Mutating a minibinder against an outer membrane beta-barrel protein

The surface this binder covers is a patch of neighbouring beta strands, rich in phenylalanine, leucine and isoleucine, with lysine, threonine and tyrosine around it. It belongs to an outer membrane protein beta-barrel domain-containing protein from Mucilaginibacter. The binder is an 84-residue minibinder that lays two helices and a loop with a short strand across the patch. Nothing here was measured in a laboratory: the structures and the effects on binding alike are computed by a model that predicts structure.

Target sequence: MKKLIIIMLAMAGLHANAQTARTSVSAGFELGLPSQSAYKTGVGAALKAETRISGPVAISVTGGISSFGQKVLPTQNAVDLPAVKFIPLKAGARYYSGNFFLEGEAGAAIKTNYDKNTLFAFSIGPGFFIPFDESKQGIEFGIRYENWGNQVKQTGIRIAYRIGW
Starting binder sequence: SDEEIVETREKNYKIAEKILEKFEEEIKKKGLKKDGEVVPIEVELNEEGVKLPLSLTVKQVEEYKEFVEQFKEFLEFSKKVVKN

In silico complex, binder last:
Amino acid sequence: MKKLIIIMLAMAGLHANAQTARTSVSAGFELGLPSQSAYKTGVGAALKAETRISGPVAISVTGGISSFGQKVLPTQNAVDLPAVKFIPLKAGARYYSGNFFLEGEAGAAIKTNYDKNTLFAFSIGPGFFIPFDESKQGIEFGIRYENWGNQVKQTGIRIAYRIGW
Amino acid sequence: SDEEIVETREKNYKIAEKILEKFEEEIKKKGLKKDGEVVPIEVELNEEGVKLPLSLTVKQVEEYKEFVEQFKEFLEFSKKVVKN
Repeated sequence: MKKLIIIMLAMAGLHANAQTARTSVSAGFELGLPSQSAYKTGVGAALKAETRISGPVAISVTGGISSFGQKVLPTQNAVDLPAVKFIPLKAGARYYSGNFFLEGEAGAAIKTNYDKNTLFAFSIGPGFFIPFDESKQGIEFGIRYENWGNQVKQTGIRIAYRIGW
Repeated sequence: SDEEIVETREKNYKIAEKILEKFEEEIKKKGLKKDGEVVPIEVELNEEGVKLPLSLTVKQVEEYKEFVEQFKEFLEFSKKVVKN
């Protein structure tokens, strides 16, 4: 049902005039494109809540899950290694210009397998919100630099369903 | 480092620009002109062959183009701040 709703809304291309809601919650797909040779592309999901605190400025909190495949070196046994898994938990701020925004986040990425530990996380990047005709719901797209303890450096792509009020 | 930050922003802009080019190519290829027509694309994002399927209407592609233009302005502004 959620995939159908997201697909239908993206496919229908409905669009409303451009005031973002004071408060919103979004849930979405996360794609991580690591710059490091040890990781394959990561996939995940995240929930974000945000509220405007002053004019174009909003604050946010984000929690999610991410899973990165590992590359096998030529000298290793050809055994599939389990993915490296993280729980990122971040707080951030957004600056809006219409439906376009710039976002910065800081927090933690909790590595949940292998050498379990907690890494400092930060991100920065732009995004935009595509509202539906009723204006408070829509699709959010973002593309950001994301860094977790210099262990994971990645381009993060977020596609999320956003509900506002 | 400042150079790493600038290079990453340029990489991310190139991804955003590639997505726009794919939408514009598909619109031209199929002769799509009406605002409500859906433009499906598939973008290969890295050498692993990971593909991202995306669909926007013709009108939404124009909004995405505005996003790419604003992203370019953000990139150019960030270069000035880093230099100073």

In the starting model, the binder's first helix places Glu4 in a salt bridge with the target's Lys153, Thr8 against Tyr145, and Asn12 and Ile15 against Ile143. In the loop, Asn46 and Glu48 hydrogen-bond to Thr41 of the target. Leu52, on the short strand, touches Ile159. The second helix supplies a row of larger side chains: Tyr64, Phe67, Phe71 and Phe74 meet target residues that include Phe100, Leu102, Pro126 and Phe141. Each variant below changes one or two binder residues and is compared with the working design, the best one so far.

The first variant carries glutamate 4 to lysine, on helix 1. It is predicted to impair binding, and the working design stays as it is. Glu4 forms a salt bridge with the target's Lys153, but with lysine in its place the model no longer settles on a trustworthy pose. The likely reason is charge: two positive side chains repel each other where opposite charges had attracted.

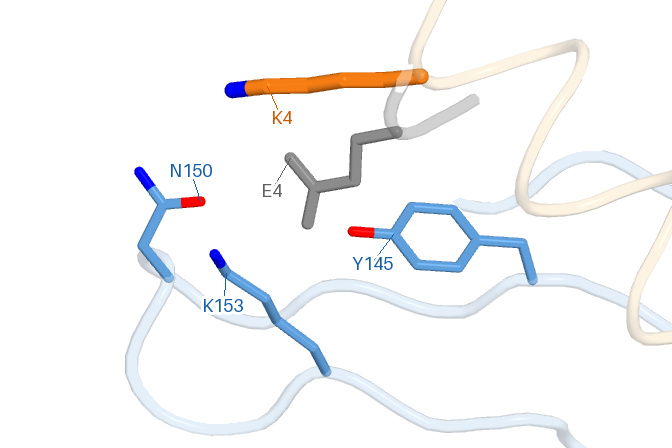
Glutamate 4 to lysine, placed on the earlier pose, with the old side chain in gray, the new one in orange and the target's Tyr145, Asn150 and Lys153 in blue. These views use one predicted model apiece and draw its polar contacts as dashes; the text counts only contacts that most of the models share.

The next variant combines glutamate 48 to lysine, in the loop, with phenylalanine 74 to histidine, on helix 2. The predicted effect is strongly negative, so neither mutation is kept. Glu48 touches Lys40 and hydrogen-bonds to Thr41, while Phe74 rests on Leu102; the variant yields no reliable pose to compare. Placing a positive charge near Lys40 probably hurts, though the pair cannot show how much each mutation contributes.

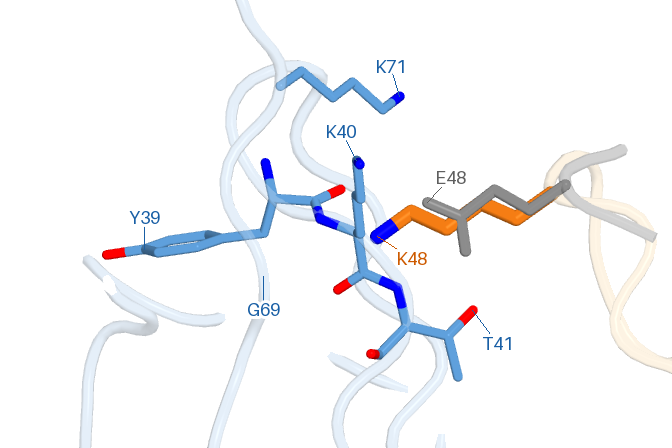
Glutamate 48 to lysine, placed on the earlier pose near the target's Tyr39, Lys40, Thr41, Gly69 and Lys71.

Asparagine 46 to leucine, in the loop, is now paired with tyrosine 64 to phenylalanine, on helix 2. A large predicted loss follows, and the working design is unchanged. Asn46 hydrogen-bonds to Thr41 and Tyr64 lies against Phe128 and Phe141, but the model is unsure where this variant sits. Leucine's side chain cannot form a hydrogen bond, which may be part of the problem; the share owed to position 64 is unknown.

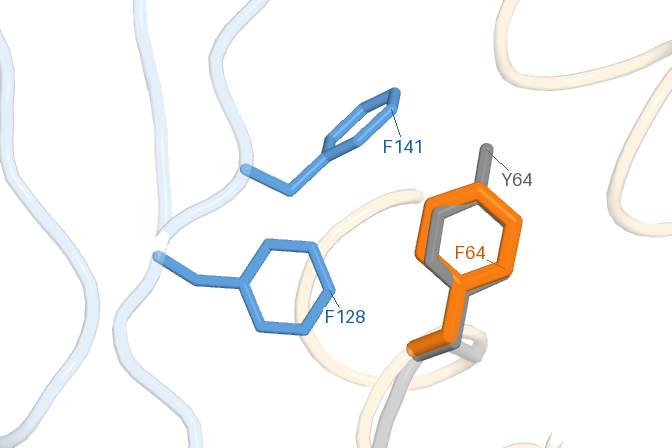
Tyrosine 64 to phenylalanine, placed on the earlier pose beside the target's Phe128 and Phe141.

Aspartate 2 to glutamate, near the start of helix 1, is tested together with glutamine 70 to asparagine, on helix 2. Binding is predicted to improve by a large margin, and both mutations enter the working design. The contacts do not explain why. Residue 2 has no steady target contact before or after, and residue 70 rests on Phe100 in both versions.

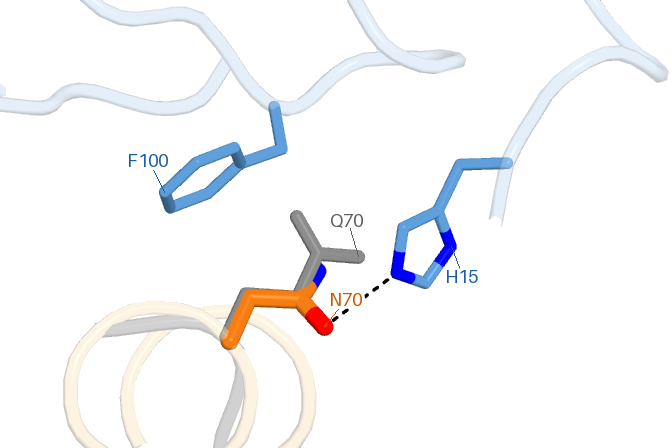
Glutamine 70 to asparagine, with the target's His15 and Phe100.

Isoleucine 15 to leucine, on helix 1, and leucine 52 to methionine, on the short strand, come next. Together they are predicted to impair binding severely, and they are dropped. Ile15 sits against Ile143, whereas Leu15 only grazes Leu33 and Ile157. Residue 52 shifts from Ile159 to Leu31, and Asn12 loses its hydrogen bond to the backbone of Arg144. All four side chains are greasy, so the trouble is more likely shape than polarity.

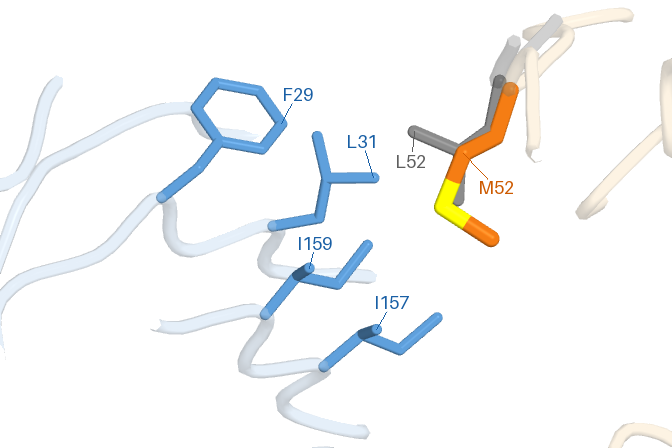
Leucine 52 to methionine, with the target's Phe29, Leu31, Ile157 and Ile159.

A single mutation follows: isoleucine 5 to asparagine, on helix 1. The predicted effect is negative and large, and isoleucine stays. Ile5 lies snugly against Tyr145, which asparagine meets only lightly. Nearby, Glu4 no longer rests on Lys153, Ile15 leaves Ile143, and Leu45 leaves Leu33. A polar side chain probably suits this greasy spot poorly.

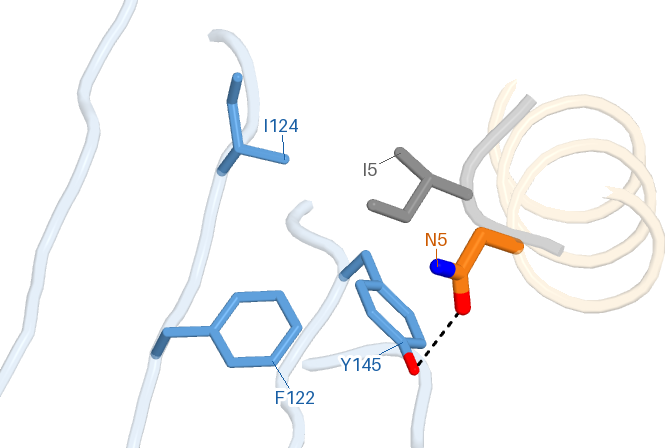
Isoleucine 5 to asparagine, with the target's Phe122, Ile124 and Tyr145.

Phenylalanine 77 to glutamate, late in helix 2, is also tested alone. It is predicted to improve binding, and the working design takes it on. Phe77 touches Ile7 and Ala10 of the target; Glu77 keeps only Ala10. Around it, though, Glu2 gains a salt bridge with Lys3, Glu73 reaches Met11, and Ser78 reaches Ile7. The benefit may therefore come from these neighbours rather than from residue 77's own contact.

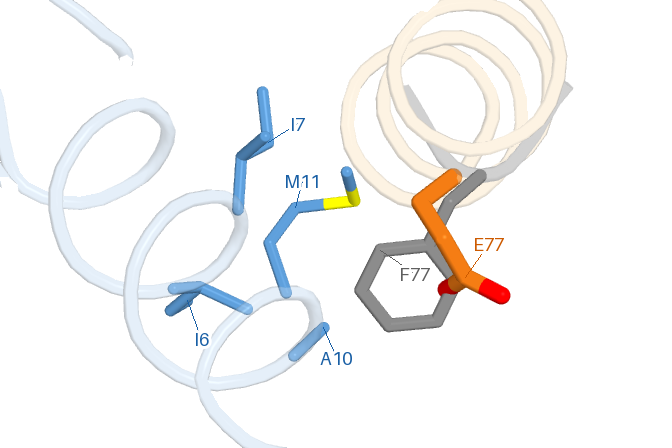
Phenylalanine 77 to glutamate, with the target's Ile6, Ile7, Ala10 and Met11.

Leucine 52 to methionine returns, this time with valine 81 to proline, near the end of helix 2. The modelled result is a large loss in binding, and the working design does not change. Met52 keeps Ile159 but gives up Leu31, and Pro81 loses valine's contacts with Lys3, Ile6 and Ile7. The Glu2 salt bridge with Lys3 disappears, as do Glu73's contact with Met11 and Phe74's with Ile7. Proline tends to disrupt helices, a plausible cause that this pair cannot isolate.

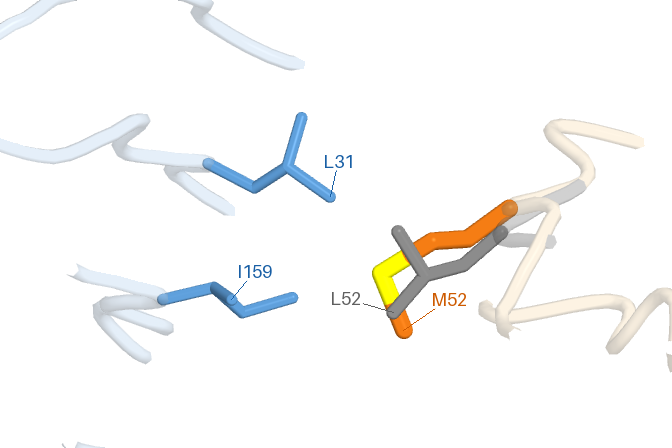
Leucine 52 to methionine, with the target's Leu31 and Ile159.

Tyrosine 64 to phenylalanine also returns, now beside valine 81 to alanine. Predicted binding is about the same, so the working design is kept. Phe64 still rests on Phe141 and adds Phe128, while Ala81 has no steady contact where valine touched Lys3, Ile6 and Ile7. Phenylalanine keeps the aromatic ring, which may be what position 64 chiefly needs, although small opposing effects could also cancel.

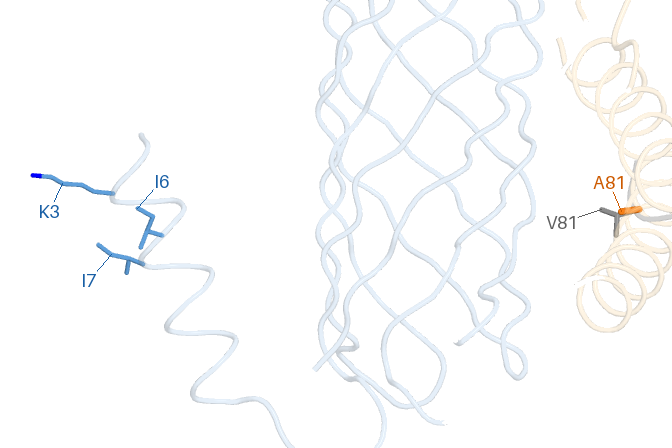
Valine 81 to alanine, with the target's Lys3, Ile6 and Ile7.

Two acids on helix 1 change together: glutamate 2 to aspartate and glutamate 4 to glutamine. The pair is predicted to impair binding badly and is rejected. In the working design, Glu2 forms a salt bridge with Lys3 and Glu4 forms one with Lys153; the variant has no dependable pose. Glutamine is neutral and cannot make a salt bridge, a likely handicap at position 4, while the effect of the shorter aspartate remains unseparated.

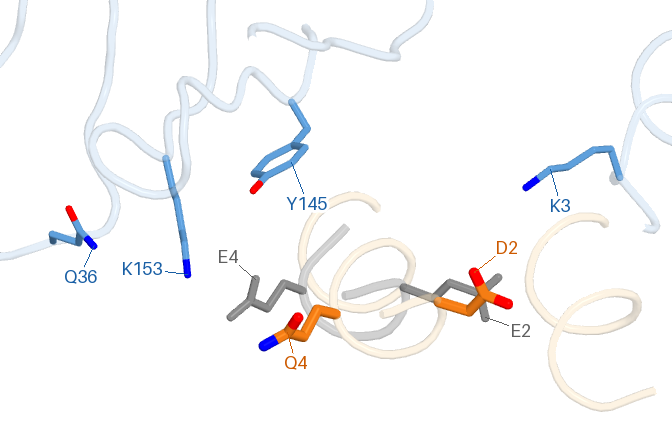
Glutamate 4 to glutamine and glutamate 2 to aspartate, with the target's Lys3, Gln36, Tyr145 and Lys153.

Phenylalanine 74 to leucine, on helix 2, is tried by itself. The model predicts a loss, and phenylalanine remains. Both side chains touch the same four target residues: Ile7, Met11, Leu102 and Pro126. Glu4 even gains a hydrogen bond to Tyr145, while Glu73 loses Met11 and Val81 loses Ile7. Leucine is smaller and has no aromatic ring, so it probably fills this site less well.

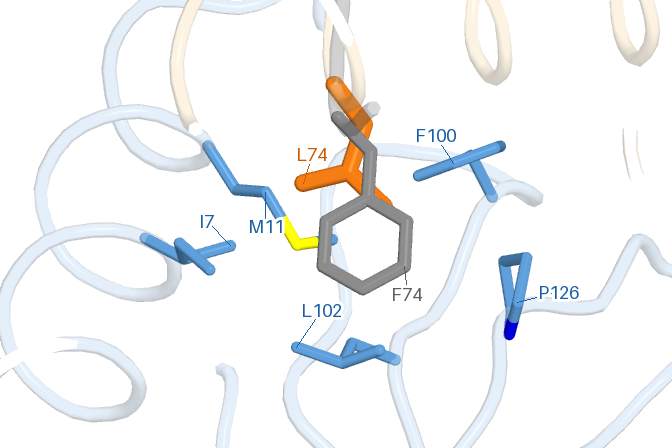
Phenylalanine 74 to leucine, with the target's Ile7, Met11, Phe100, Leu102 and Pro126.

Arginine 9 to lysine, on helix 1, is joined by tyrosine 64 to aspartate, on helix 2. Predicted binding falls sharply, and the working design stands. Arg9 only skims Ile124, while Tyr64 rests on Phe141; the model finds no convincing pose for the variant. Since lysine preserves the positive charge at position 9, the likelier culprit is a negative charge facing an aromatic surface, but the two were not tested apart.

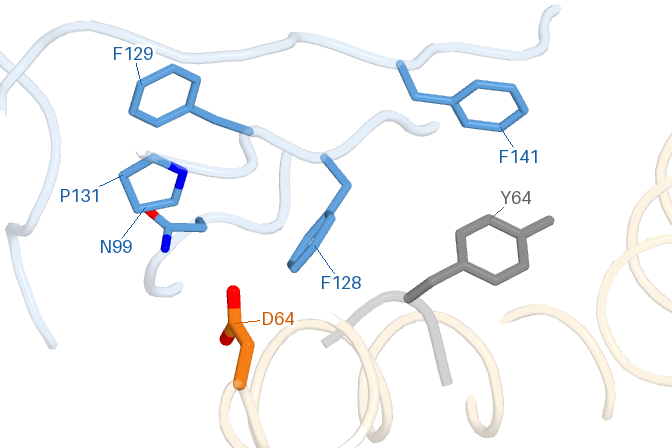
Tyrosine 64 to aspartate, placed on the earlier pose near the target's Asn99, Phe128, Phe129, Pro131 and Phe141.

Isoleucine 15 to valine, on helix 1, is combined with glutamine 60 to serine, on helix 2. A large negative effect is predicted, and neither is adopted. Ile15 touches Ile143 and Gln60 touches Ile130, but the variant's placement is too uncertain to read. Both replacements are smaller, so lost packing is a reasonable guess for either site.

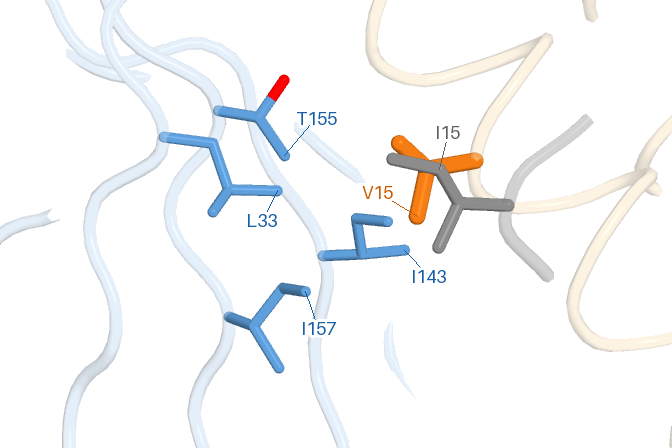
Isoleucine 15 to valine, placed on the earlier pose near the target's Leu33, Ile143, Thr155 and Ile157.

Asparagine 70 to glutamine and glutamate 77 to phenylalanine, both on helix 2, restore the starting residues at two positions. Binding is predicted to suffer greatly, and the working design keeps Asn70 and Glu77. Gln70 still touches Phe100, and Phe77 moves from Ala10 to Leu4 and Ile7. Elsewhere, Glu2 loses its salt bridge with Lys3, Ile5 loses Phe122, and Phe71 loses Ile143. These scattered losses may matter more than the contacts of the mutated residues.

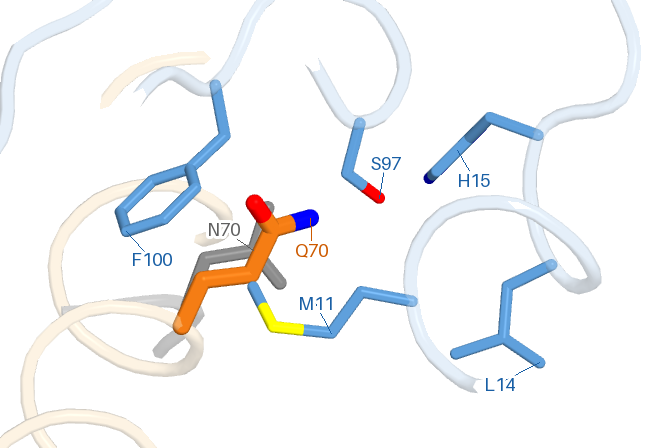
Asparagine 70 to glutamine, with the target's Met11, Leu14, His15, Ser97 and Phe100.

Near the end of helix 2, serine 78 to tyrosine is paired with valine 81 to tyrosine. The predicted effect is strongly negative, and both are discarded. Ser78 touches Ile7, and Val81 touches Lys3, Ile6 and Ile7; neither tyrosine holds a steady contact. Leu52 gains Phe29, but Ile5 loses Phe122, Glu73 loses Met11 and Phe74 loses Pro126. The two tyrosines are probably too bulky here.

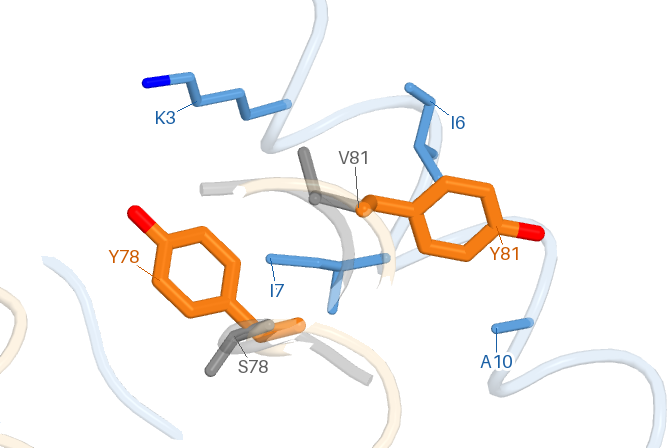
Valine 81 to tyrosine and serine 78 to tyrosine, with the target's Lys3, Ile6, Ile7 and Ala10.

Lysine 11 to asparagine, on helix 1, goes with glutamate 48 to aspartate, in the loop. The model predicts a large loss, and the working design is retained. Residue 11 grazes Thr155 either way. Asp48 keeps the hydrogen bonds to Thr41 but no longer touches Lys40, perhaps because its side chain is shorter. Glu2's salt bridge with Lys3 also goes, along with Ile5's contact with Phe122 and Phe74's with Ile7.

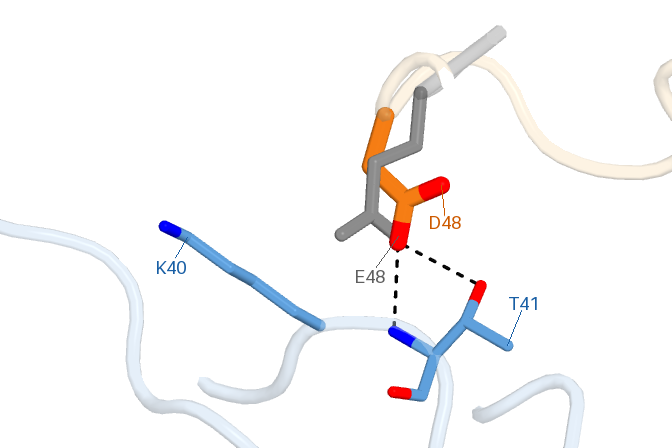
Glutamate 48 to aspartate, with the target's Lys40 and Thr41.

Serine 1 to glycine, at the binder's first residue, is combined with arginine 9 to phenylalanine, on helix 1. Binding is predicted to improve, and both mutations join the working design. Residue 1 has no steady contact in either version. Phe9 rests firmly on Ile124, which arginine barely met, while Glu77 lets go of Ala10. A greasy ring against isoleucine is a sensible source of the gain, though the pair does not prove it.

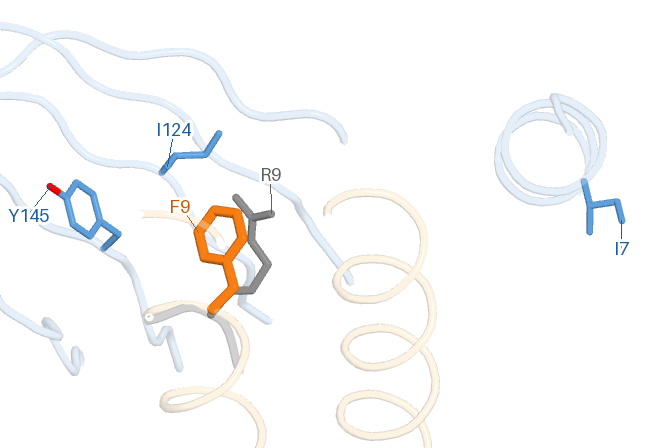
Arginine 9 to phenylalanine, with the target's Ile7, Ile124 and Tyr145.

Tyrosine 64 to phenylalanine appears once more, with asparagine 70 to glutamate. The predicted effect is close to nil, and the working design is left alone. Phe64 stays on Phe141 and Glu70 stays on Phe100. Retaining both contacts may be why little changes.

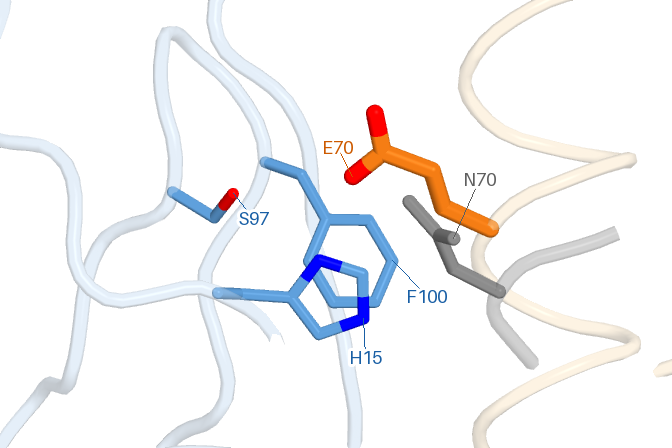
Asparagine 70 to glutamate, with the target's His15, Ser97 and Phe100.

The best design overall therefore carries serine 1 to glycine, aspartate 2 to glutamate, arginine 9 to phenylalanine, glutamine 70 to asparagine and phenylalanine 77 to glutamate. It is predicted to bind far better than the starting design.

Final binder sequence: GEEEIVETFEKNYKIAEKILEKFEEEIKKKGLKKDGEVVPIEVELNEEGVKLPLSLTVKQVEEYKEFVENFKEFLEESKKVVKN

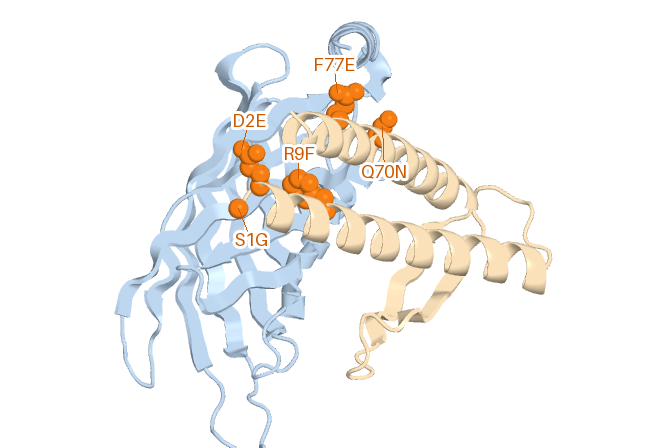
The whole final complex, with the target in pale blue, the binder in pale orange and the side chains that differ from the start as orange spheres.

What does this target want from a binder? The predictions favor greasy side chains of the right shape along the strands. Isoleucine at position 5, facing Phe122 and Tyr145, and phenylalanine at 74, facing Leu102 and Pro126, have the clearest support, because each was tested alone. Isoleucine at 15 and leucine at 52 also look preferred, since even close relatives appear only in variants with large predicted losses, always alongside another mutation. Position 64 seems to need an aromatic ring: phenylalanine twice appears in variants predicted to be level, while aspartate appears in a poor one. Phe67 spans several target residues, including Phe100 and Phe141, but was never varied.

At the edges, the predictions favor a negative charge at position 4, opposite Lys153, and glutamate at 48, beside Lys40 and Thr41. Asn46 probably earns its place through its hydrogen bond to Thr41. Glutamate at 77 is supported by a test of its own, while asparagine at 70 helps only in company, for reasons the contacts leave open. Phenylalanine at 9 looks useful against Ile124.

The things to avoid are positive charge near the target's lysines, polar or charged groups in the greasy centre, and, more tentatively, proline or tyrosine at position 81. One caution remains: the target's first residues resemble a signal peptide, which cells normally remove during export, so predicted contacts there deserve less trust.